User: Which surface of the target does this nanobody cover? The target is an addiction module antidote protein from Pseudomonadota.

Target sequence: MTVTTREFDAARYLKNEKMMAMYLETVLEEGTTAEFIQALNTVARAKGMSELAEKTGIGRESLYKTLSSEKPRFDTILKIISALGLSLSINAKDAVA

Starting nanobody: QVQLQESGGGLVQPGGSLRLSCAASGFTIYGRLMSWVRQAPGEGREWVSYIHVRYGVIYYADSVKGRFTIARDNVKNTLYLLMDSLKSDDTAVYYCARTTFLPLFGLGYIVAAVWGQGTQVTVSS

Predicted starting complex, target first:
Amino acid sequence: MTVTTREFDAARYLKNEKMMAMYLETVLEEGTTAEFIQALNTVARAKGMSELAEKTGIGRESLYKTLSSEKPRFDTILKIISALGLSLSINAKDAVA
Amino acid sequence: QVQLQESGGGLVQPGGSLRLSCAASGFTIYGRLMSWVRQAPGEGREWVSYIHVRYGVIYYADSVKGRFTIARDNVKNTLYLLMDSLKSDDTAVYYCARTTFLPLFGLGYIVAAVWGQGTQVTVSS
Repeated sequence: MTVTTREFDAARYLKNEKMMAMYLETVLEEGTTAEFIQALNTVARAKGMSELAEKTGIGRESLYKTLSSEKPRFDTILKIISALGLSLSINAKDAVA
Repeated sequence: QVQLQESGGGLVQPGGSLRLSCAASGFTIYGRLMSWVRQAPGEGREWVSYIHVRYGVIYYADSVKGRFTIARDNVKNTLYLLMDSLKSDDTAVYYCARTTFLPLFGLGYIVAAVWGQGTQVTVSS
């Protein structure tokens, strides 16, 4: 299958929590773990690492390290998501009829 | 087993209307970014519209804004494109696609990983 691409305006998707949720959720569902961490890094940097460090209680250096890691600690990822005003949920996958 | 099947294309006069349908099987469209992409003869593919089915975030290309409406029916697991005020420039094969974002440093792309077979829309007098 031919992959067709279109450039997207990241600023549009980082305006508010709904757009951040859509962006991150789409990458989580369709992409790799590495792609999701990269997407989270993009959102975190856009919102401000100093503010994120304050909200999470995690040092800025540790946040940068986590968001550049191939295998970040999951508890750290959850803290970052929560600090962005978002949450994760678990849904059953599509049923085969 | 993941499939998208478009229908509803046809021959229509300028100013006419069509409703395209895209039936999804093997996955539910709820929670997905779904899109319509078209390809005119001799042209590359153009993103027409997309919708995130859970969040309701919608995009339209400038060339179709105000004339086309993307819609969904979660119960029927079906995506729609309602096309009004059709012009000859709208002549194309229209594809339904399941879509995602490719995050890159400083740049990003919208890509389609699952495509339908396409349905032909022809606008001519």

Expert: It covers the target's extended stretch from T2 to F8 and a helical face that includes Y13, M22, Y23 and the acidic E25, E30 and E35. The binder's CDR3 pairs with the backbone of that stretch and joins CDR2 against the helices. Every structure and effect here is computed, and none comes from a binding measurement. Numbering is sequential along each chain, not an antibody scheme.

User: What comes of mutating the binder from Y to W at position 50, R to S at position 98, T to R at position 99 and L to F at position 107?

Expert: Binder Y50 hydrogen-bonds to target Y13, and R98 forms a salt bridge with target E30; the other two only graze the surface. Computed binding goes down sharply. No reliable pose emerges, but losing both polar links is a possible cause.

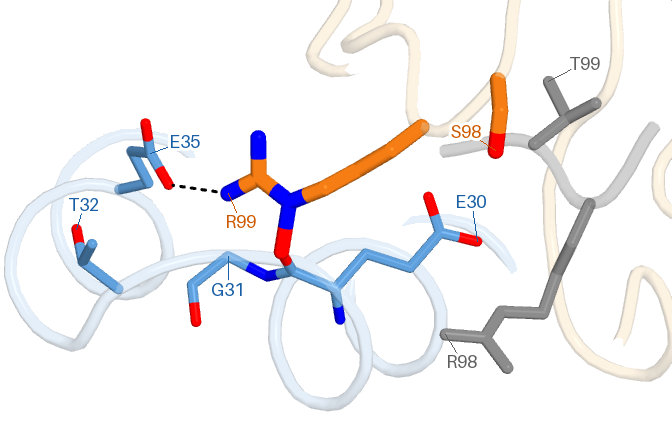
Mutations at binder positions 98 and 99 near target E30 and E35, with old side chains gray, new ones orange and target residues blue. The close-ups each come from a single predicted structure, whose polar contacts are dashed; only those that persist from model to model count as bonds in the text.

User: How about F to I at position 101, L to R at position 102 and G to S at position 108?

Expert: Binder F101 nestles among target F8, Y13, M22, Y23 and T26, L102 skims target E35, and G108 pairs with target F8's backbone. The mutant is predicted to be tolerated, with little change, so the starting design stays. The isoleucine trades target Y13 and M22 for V27, the arginine forms a salt bridge with target E35, and the serine hydrogen-bonds to target Y23. Gains and losses may cancel.

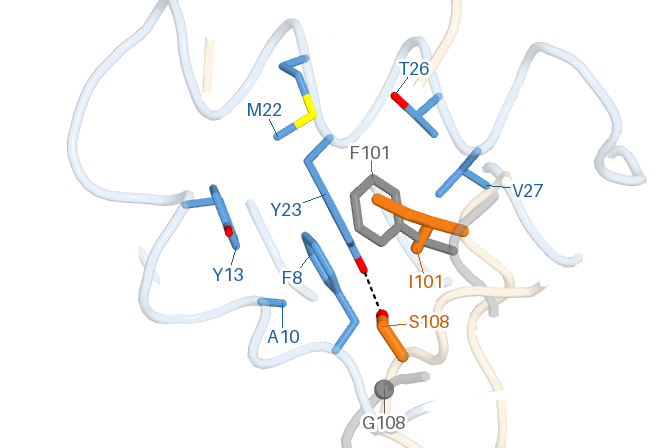
Mutations at binder positions 101 and 108 among target F8, Y23, T26 and V27.

User: And R to S at position 32, P to V at position 103 and G to S at position 108?

Expert: Binder R32 pairs with target E30, P103 rests on target V27, E35, Q38 and A39, and G108 holds target F8's backbone. This combination is expected to hurt. Its pose is uncertain, though removing a positive charge beside an acidic patch could contribute.

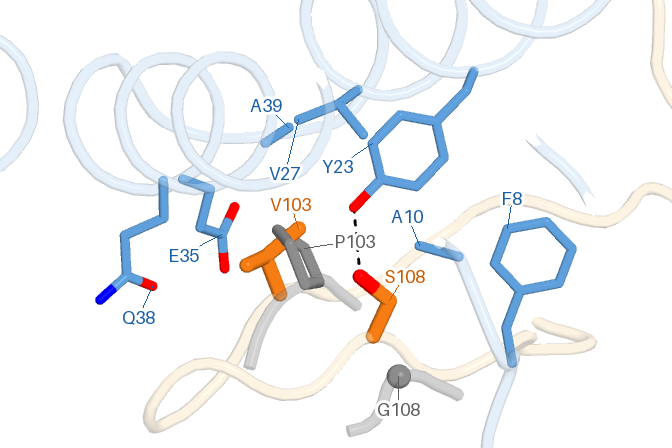
Mutations at binder positions 103 and 108 near target F8, Y23 and Q38.

User: What about Y to F at position 50, V to Y at position 57 and V to M at position 111?

Expert: Binder Y50 bonds to target Y13, V57 touches target M19 and M22, and V111 lies on target V3 and T5. The mutant is predicted to weaken binding. Without a dependable pose, the missing hydroxyl at 50 and the bulkier replacements are only suspects.

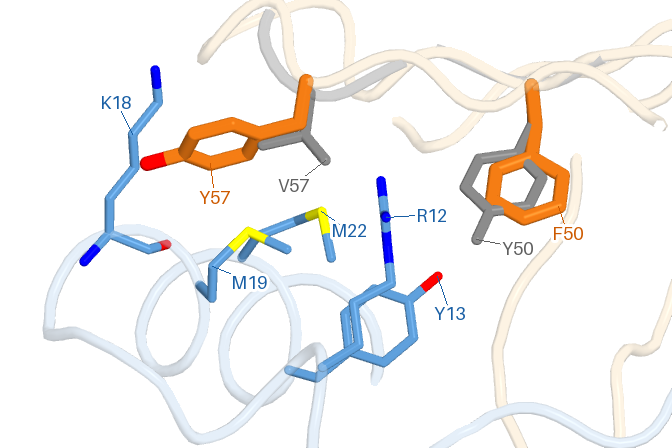
Mutations at binder positions 50 and 57, laid onto the earlier pose near target Y13, M19 and M22.

User: Take Y to E at position 55, P to L at position 103 and I to H at position 110.

Expert: Binder Y55 lies along target K18, A21, M22 and E25, P103 contacts the patch around target Q38, and I110 meets target R6 and F8. These mutations are predicted to be very damaging. The binder cannot be placed reliably; a negative charge beside target E25 and a polar group against F8 may both fit poorly.

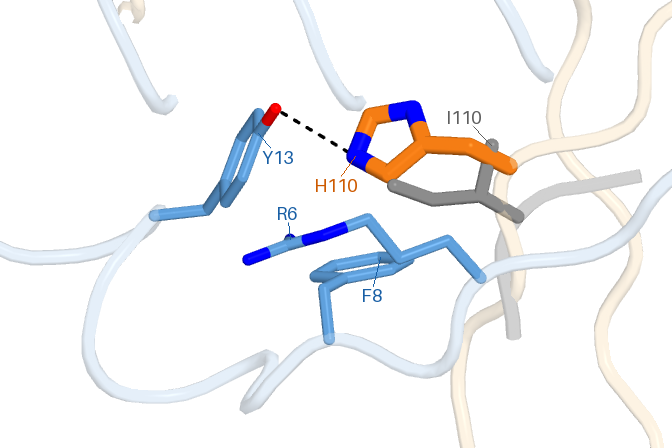
I to H at binder position 110, with target R6, F8 and Y13.

User: What happens with Y to R at position 59 and R to H at position 98?

Expert: Binder Y59 leans on and hydrogen-bonds to target R6, while R98 pairs with target E30. Computed binding goes down, so the starting design remains the best design so far. The pose is unresolved, but arginine could repel target R6, and mostly neutral histidine is a poor salt-bridge partner.

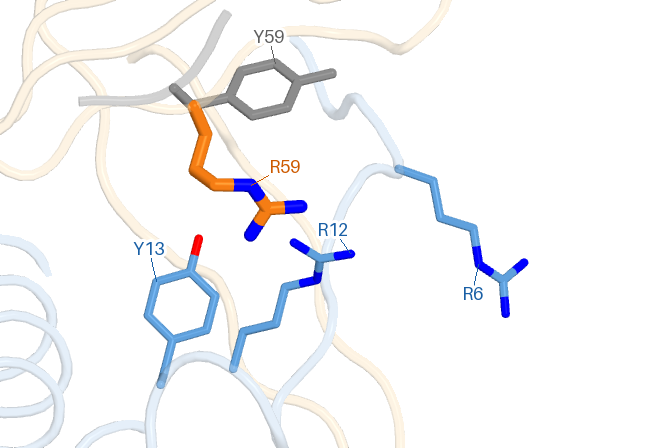
Y to R at binder position 59, with target R6, R12 and Y13.

User: And H to Y at position 52 with G to S at position 108?

Expert: Binder H52 touches target M22, and G108 offers only its backbone bond to target F8. The pair is predicted to strengthen binding, and both carry forward. The tyrosine keeps target M22 and hydrogen-bonds to E25, while the serine fits against target F8 and Y23 and bonds to the latter. Both hydroxyls plausibly add to existing contacts, though their shares cannot be separated.

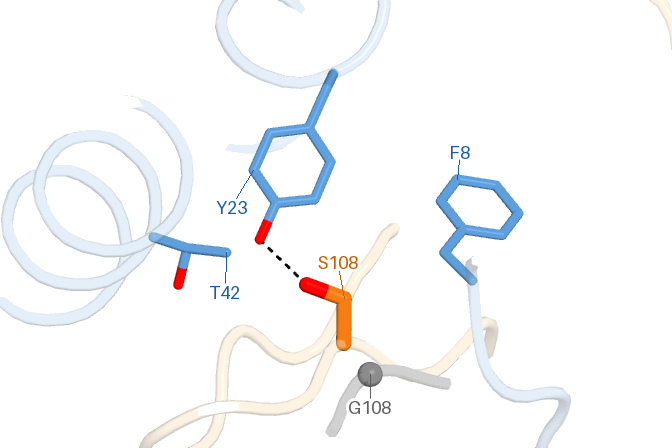
G to S at binder position 108, with target F8, Y23 and T42.

User: How about V to I at position 57, T to V at position 99, Y to R at position 109 and V to I at position 111?

Expert: Binder V57 meets target M19 and M22, T99 grazes target T26 and E30, and Y109 and V111 rest on target T5. The set is expected to hurt. The isoleucines add target K18 and V3, and position 99 stays marginal, but binder R109 hardly engages the strand. Lost aromatic packing may outweigh the additions.

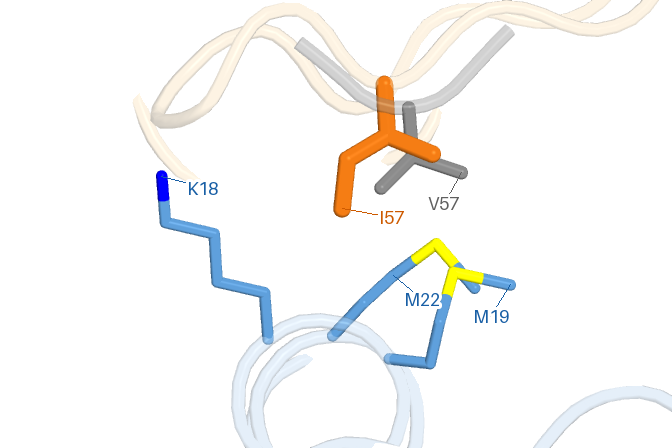
V to I at binder position 57, with target K18, M19 and M22.

User: What of R to Y at position 54, S to W at position 108 and I to F at position 110?

Expert: Binder R54 forms a salt bridge with target E25, S108 bonds to target F8 and Y23, and I110 meets target R6 and F8. Computed binding goes down steeply. No trustworthy pose results; large rings may crowd the backbone pairing, and tyrosine cannot supply the lost charge.

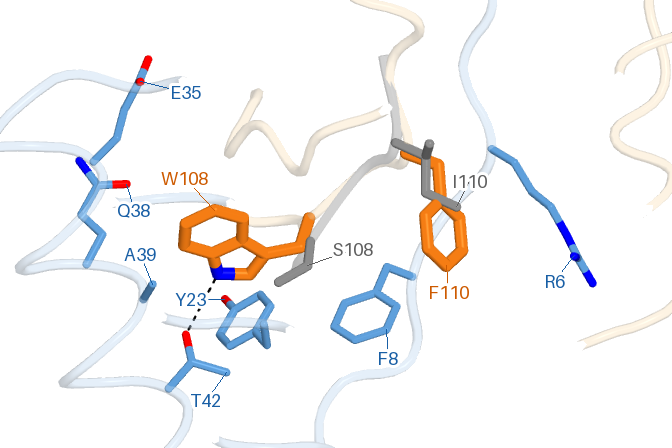
Mutations at binder positions 108 and 110 near target R6, F8 and Y23.

User: Consider R to K at position 54, V to I at position 57, P to V at position 103 and I to L at position 110.

Expert: Binder R54 pairs with target E25, V57 touches target M19 and M22, P103 covers target V27, E35, Q38 and A39, and I110 meets target R6 and F8. This mutant is predicted to be advantageous and becomes the best design so far. Lysine keeps the salt bridge, isoleucine adds target K18, valine retains target Q38 and A39, and leucine packs against target R6 with the backbone bond intact. A better overall fit is plausible, but the contacts single out no mutation.

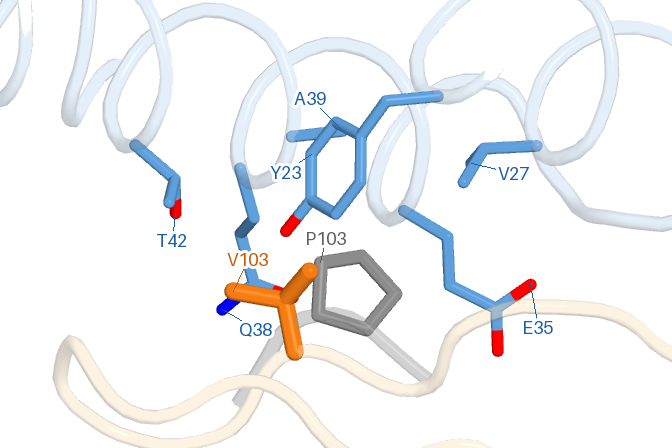
P to V at binder position 103, with target V27, E35, Q38 and A39.

User: What about F to I at position 101, L to R at position 102 and V to T at position 111?

Expert: Binder F101 sits among target F8, M22, Y23, T26 and V27, L102 skims target E35, and V111 touches target T5. Computed binding goes up, and all three carry forward. The isoleucine keeps those partners except target M22, the arginine pairs with target E35, and the threonine makes only faint contact. Charge matching may help, although the same mutations at 101 and 102 appear in an earlier neutral mutant, so context seems to matter.

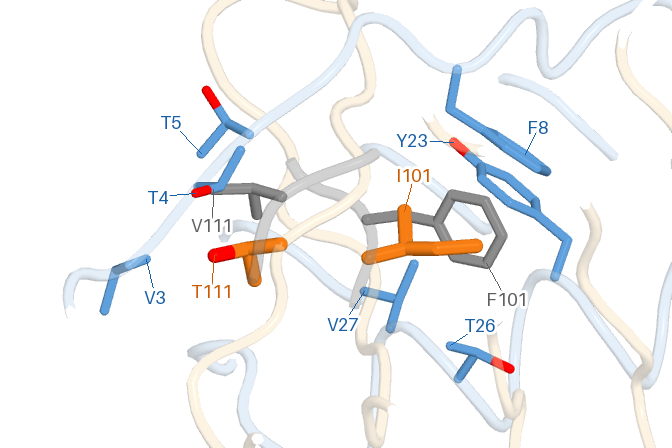
Mutations at binder positions 101 and 111 near target T5, F8, Y23 and V27.

User: And Y to N at position 50, Y to L at position 59, T to P at position 100 and L to G at position 110?

Expert: Binder Y50 engages target F8 and Y13, Y59 holds target R6, T100 touches target E29 and E30, and L110 meets target R6 and F8. The mutant is predicted to weaken binding greatly. It has no credible pose, perhaps because so much packing surface disappears while proline and glycine alter CDR3's shape.

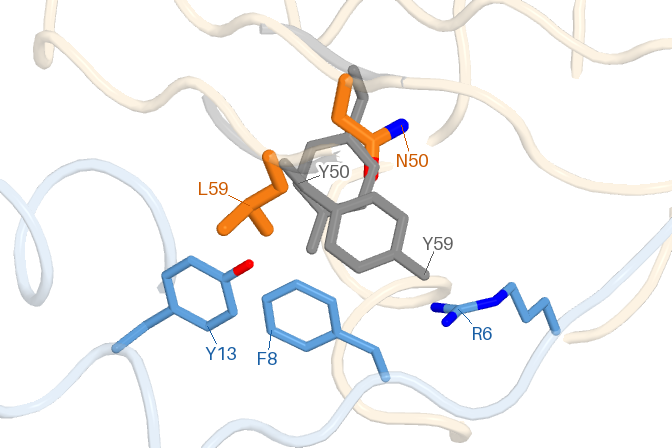
Mutations at binder positions 50 and 59, laid onto the earlier pose near target R6, F8 and Y13.

User: How do I to F at position 101 and S to A at position 108 fare?

Expert: Binder I101 contacts target F8, Y23, T26 and V27, and S108 bonds to target F8 and Y23. They are expected to hurt badly. Phenylalanine keeps the same partners, but alanine loses the hydrogen bond to target Y23. Since earlier leading designs carry phenylalanine, the missing hydroxyl is the likelier cause, though it is not isolated.

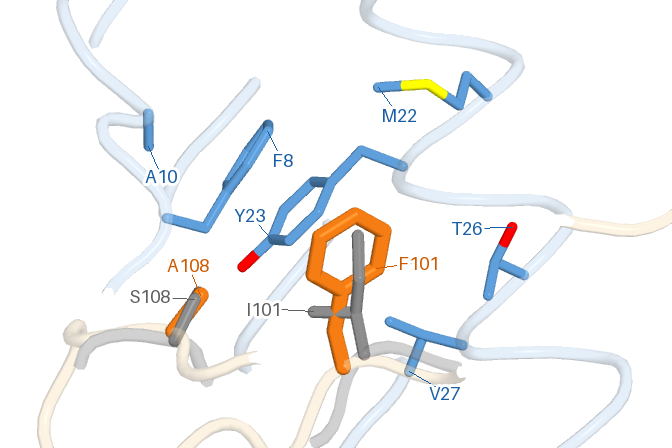
Mutations at binder positions 101 and 108 beside target F8, Y23 and T26.

User: Take R to K at position 32, Y to E at position 59 and L to I at position 110.

Expert: Binder R32 now forms salt bridges with target E29 and D94, Y59 holds target R6, and L110 meets target R6 and F8. The combination is predicted to be damaging. Lysine loses both bridges, glutamate leaves target R6 for R12 and Y13, and isoleucine preserves its contacts. That suggests the cost lies at 32 or 59.

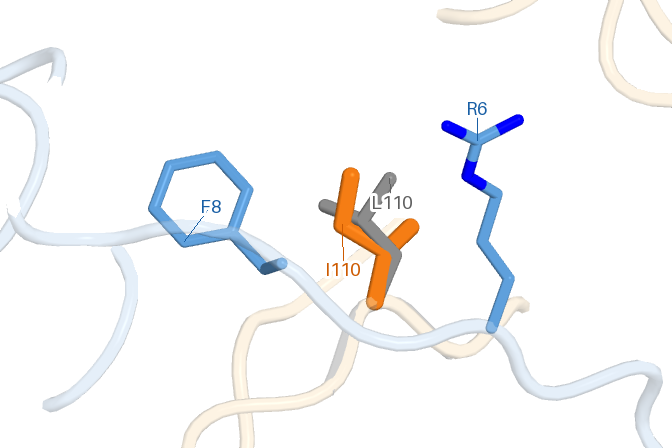
L to I at binder position 110, with target R6 and F8.

User: What about I to M at position 101 and L to H at position 110?

Expert: Both binder residues touch target F8, with I101 also reaching target Y23, T26 and V27. Computed binding goes far down. Methionine swaps target V27 for Y13, histidine bonds to target Y13, and binder Y59 loses its bond to target R6. A new hydrogen bond may not repay burying a polar ring beside target F8.

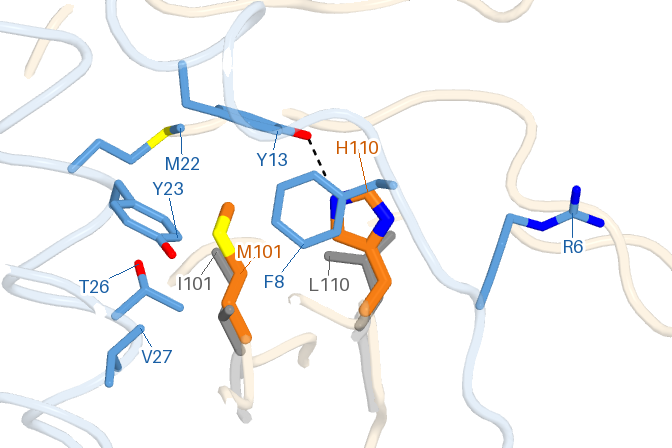
Mutations at binder positions 101 and 110 among target R6, F8, Y13 and Y23.

User: And S to T at position 108 with Y to P at position 109?

Expert: Binder S108 bonds to target F8 and Y23, and Y109 rests on target R6. This pair is predicted to weaken binding severely. The binder shifts, and neither new residue keeps a stable contact. Proline suits strands poorly and threonine adds a branch, so either could disrupt the backbone pairing.

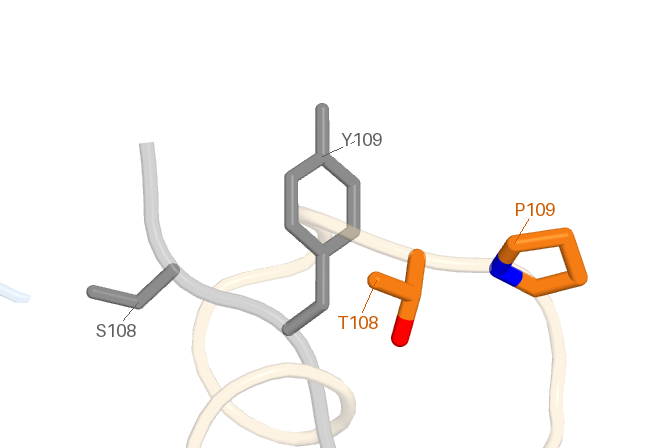
Mutations at binder positions 108 and 109, with the old binder laid onto the new pose and no target residue near enough to draw.

User: What happens with R to Y at position 32, R to K at position 102 and G to Q at position 106?

Expert: Binder R32 pairs with target E29 and D94, R102 with target E35, and G106 has a backbone bond to target Q38. The mutant is expected to hurt greatly. Lysine keeps its salt bridge, but tyrosine merely touches target E29, and glutamine loses the bond to target Q38. The losses at 32 and 106 are the likelier causes.

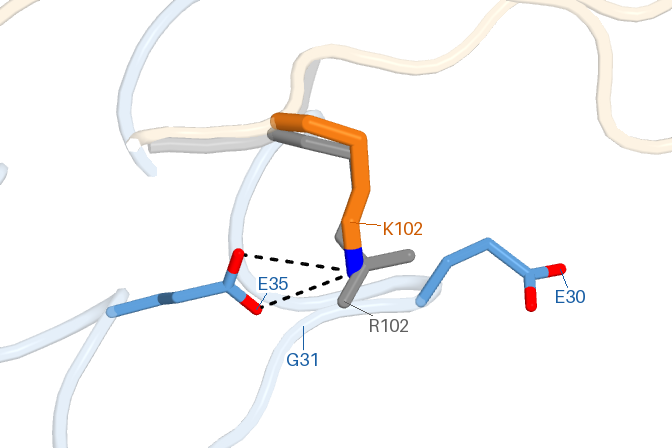
R to K at binder position 102, with target E30, G31 and E35.

User: Which design is best overall?

Expert: It combines H to Y at position 52, R to K at position 54, V to I at position 57, F to I at position 101, L to R at position 102, P to V at position 103, G to S at position 108, I to L at position 110 and V to T at position 111. Together they are predicted to strengthen binding greatly over the start, with moderate confidence in the modelled interface.

Final nanobody: QVQLQESGGGLVQPGGSLRLSCAASGFTIYGRLMSWVRQAPGEGREWVSYIYVKYGIIYYADSVKGRFTIARDNVKNTLYLLMDSLKSDDTAVYYCARTTIRVLFGLSYLTAAVWGQGTQVTVSS

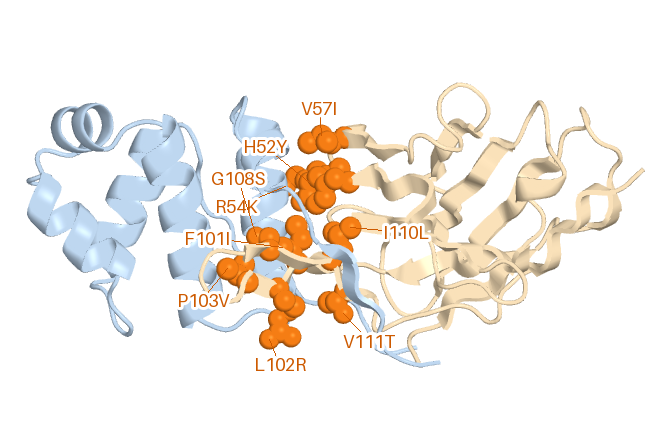
The final complex, with the target pale blue, the binder pale orange and side chains that differ from the start as orange spheres.

User: What does this target want from a binder?

Expert: The predictions favor backbone pairing between binder positions 108 and 110 and target F8 and R6, with a small serine at 108 bonding to target Y23. Nonpolar side chains suit binder positions 57, 101 and 110, against the patch around target F8, M22 and Y23. Tyrosines at binder positions 50, 52 and 59 combine packing with hydrogen bonds to target Y13, E25 and R6. Arginines at binder positions 32, 98 and 102 match the target's acidic E29, E30, E35 and D94.

The predictions argue against extra bulk at binder position 108, proline at 109, histidine or glycine at 110, and replacing the tyrosines at 50 and 59 or the arginines at 32 and 98. Because every mutant combines mutations, each single-position preference remains an inference.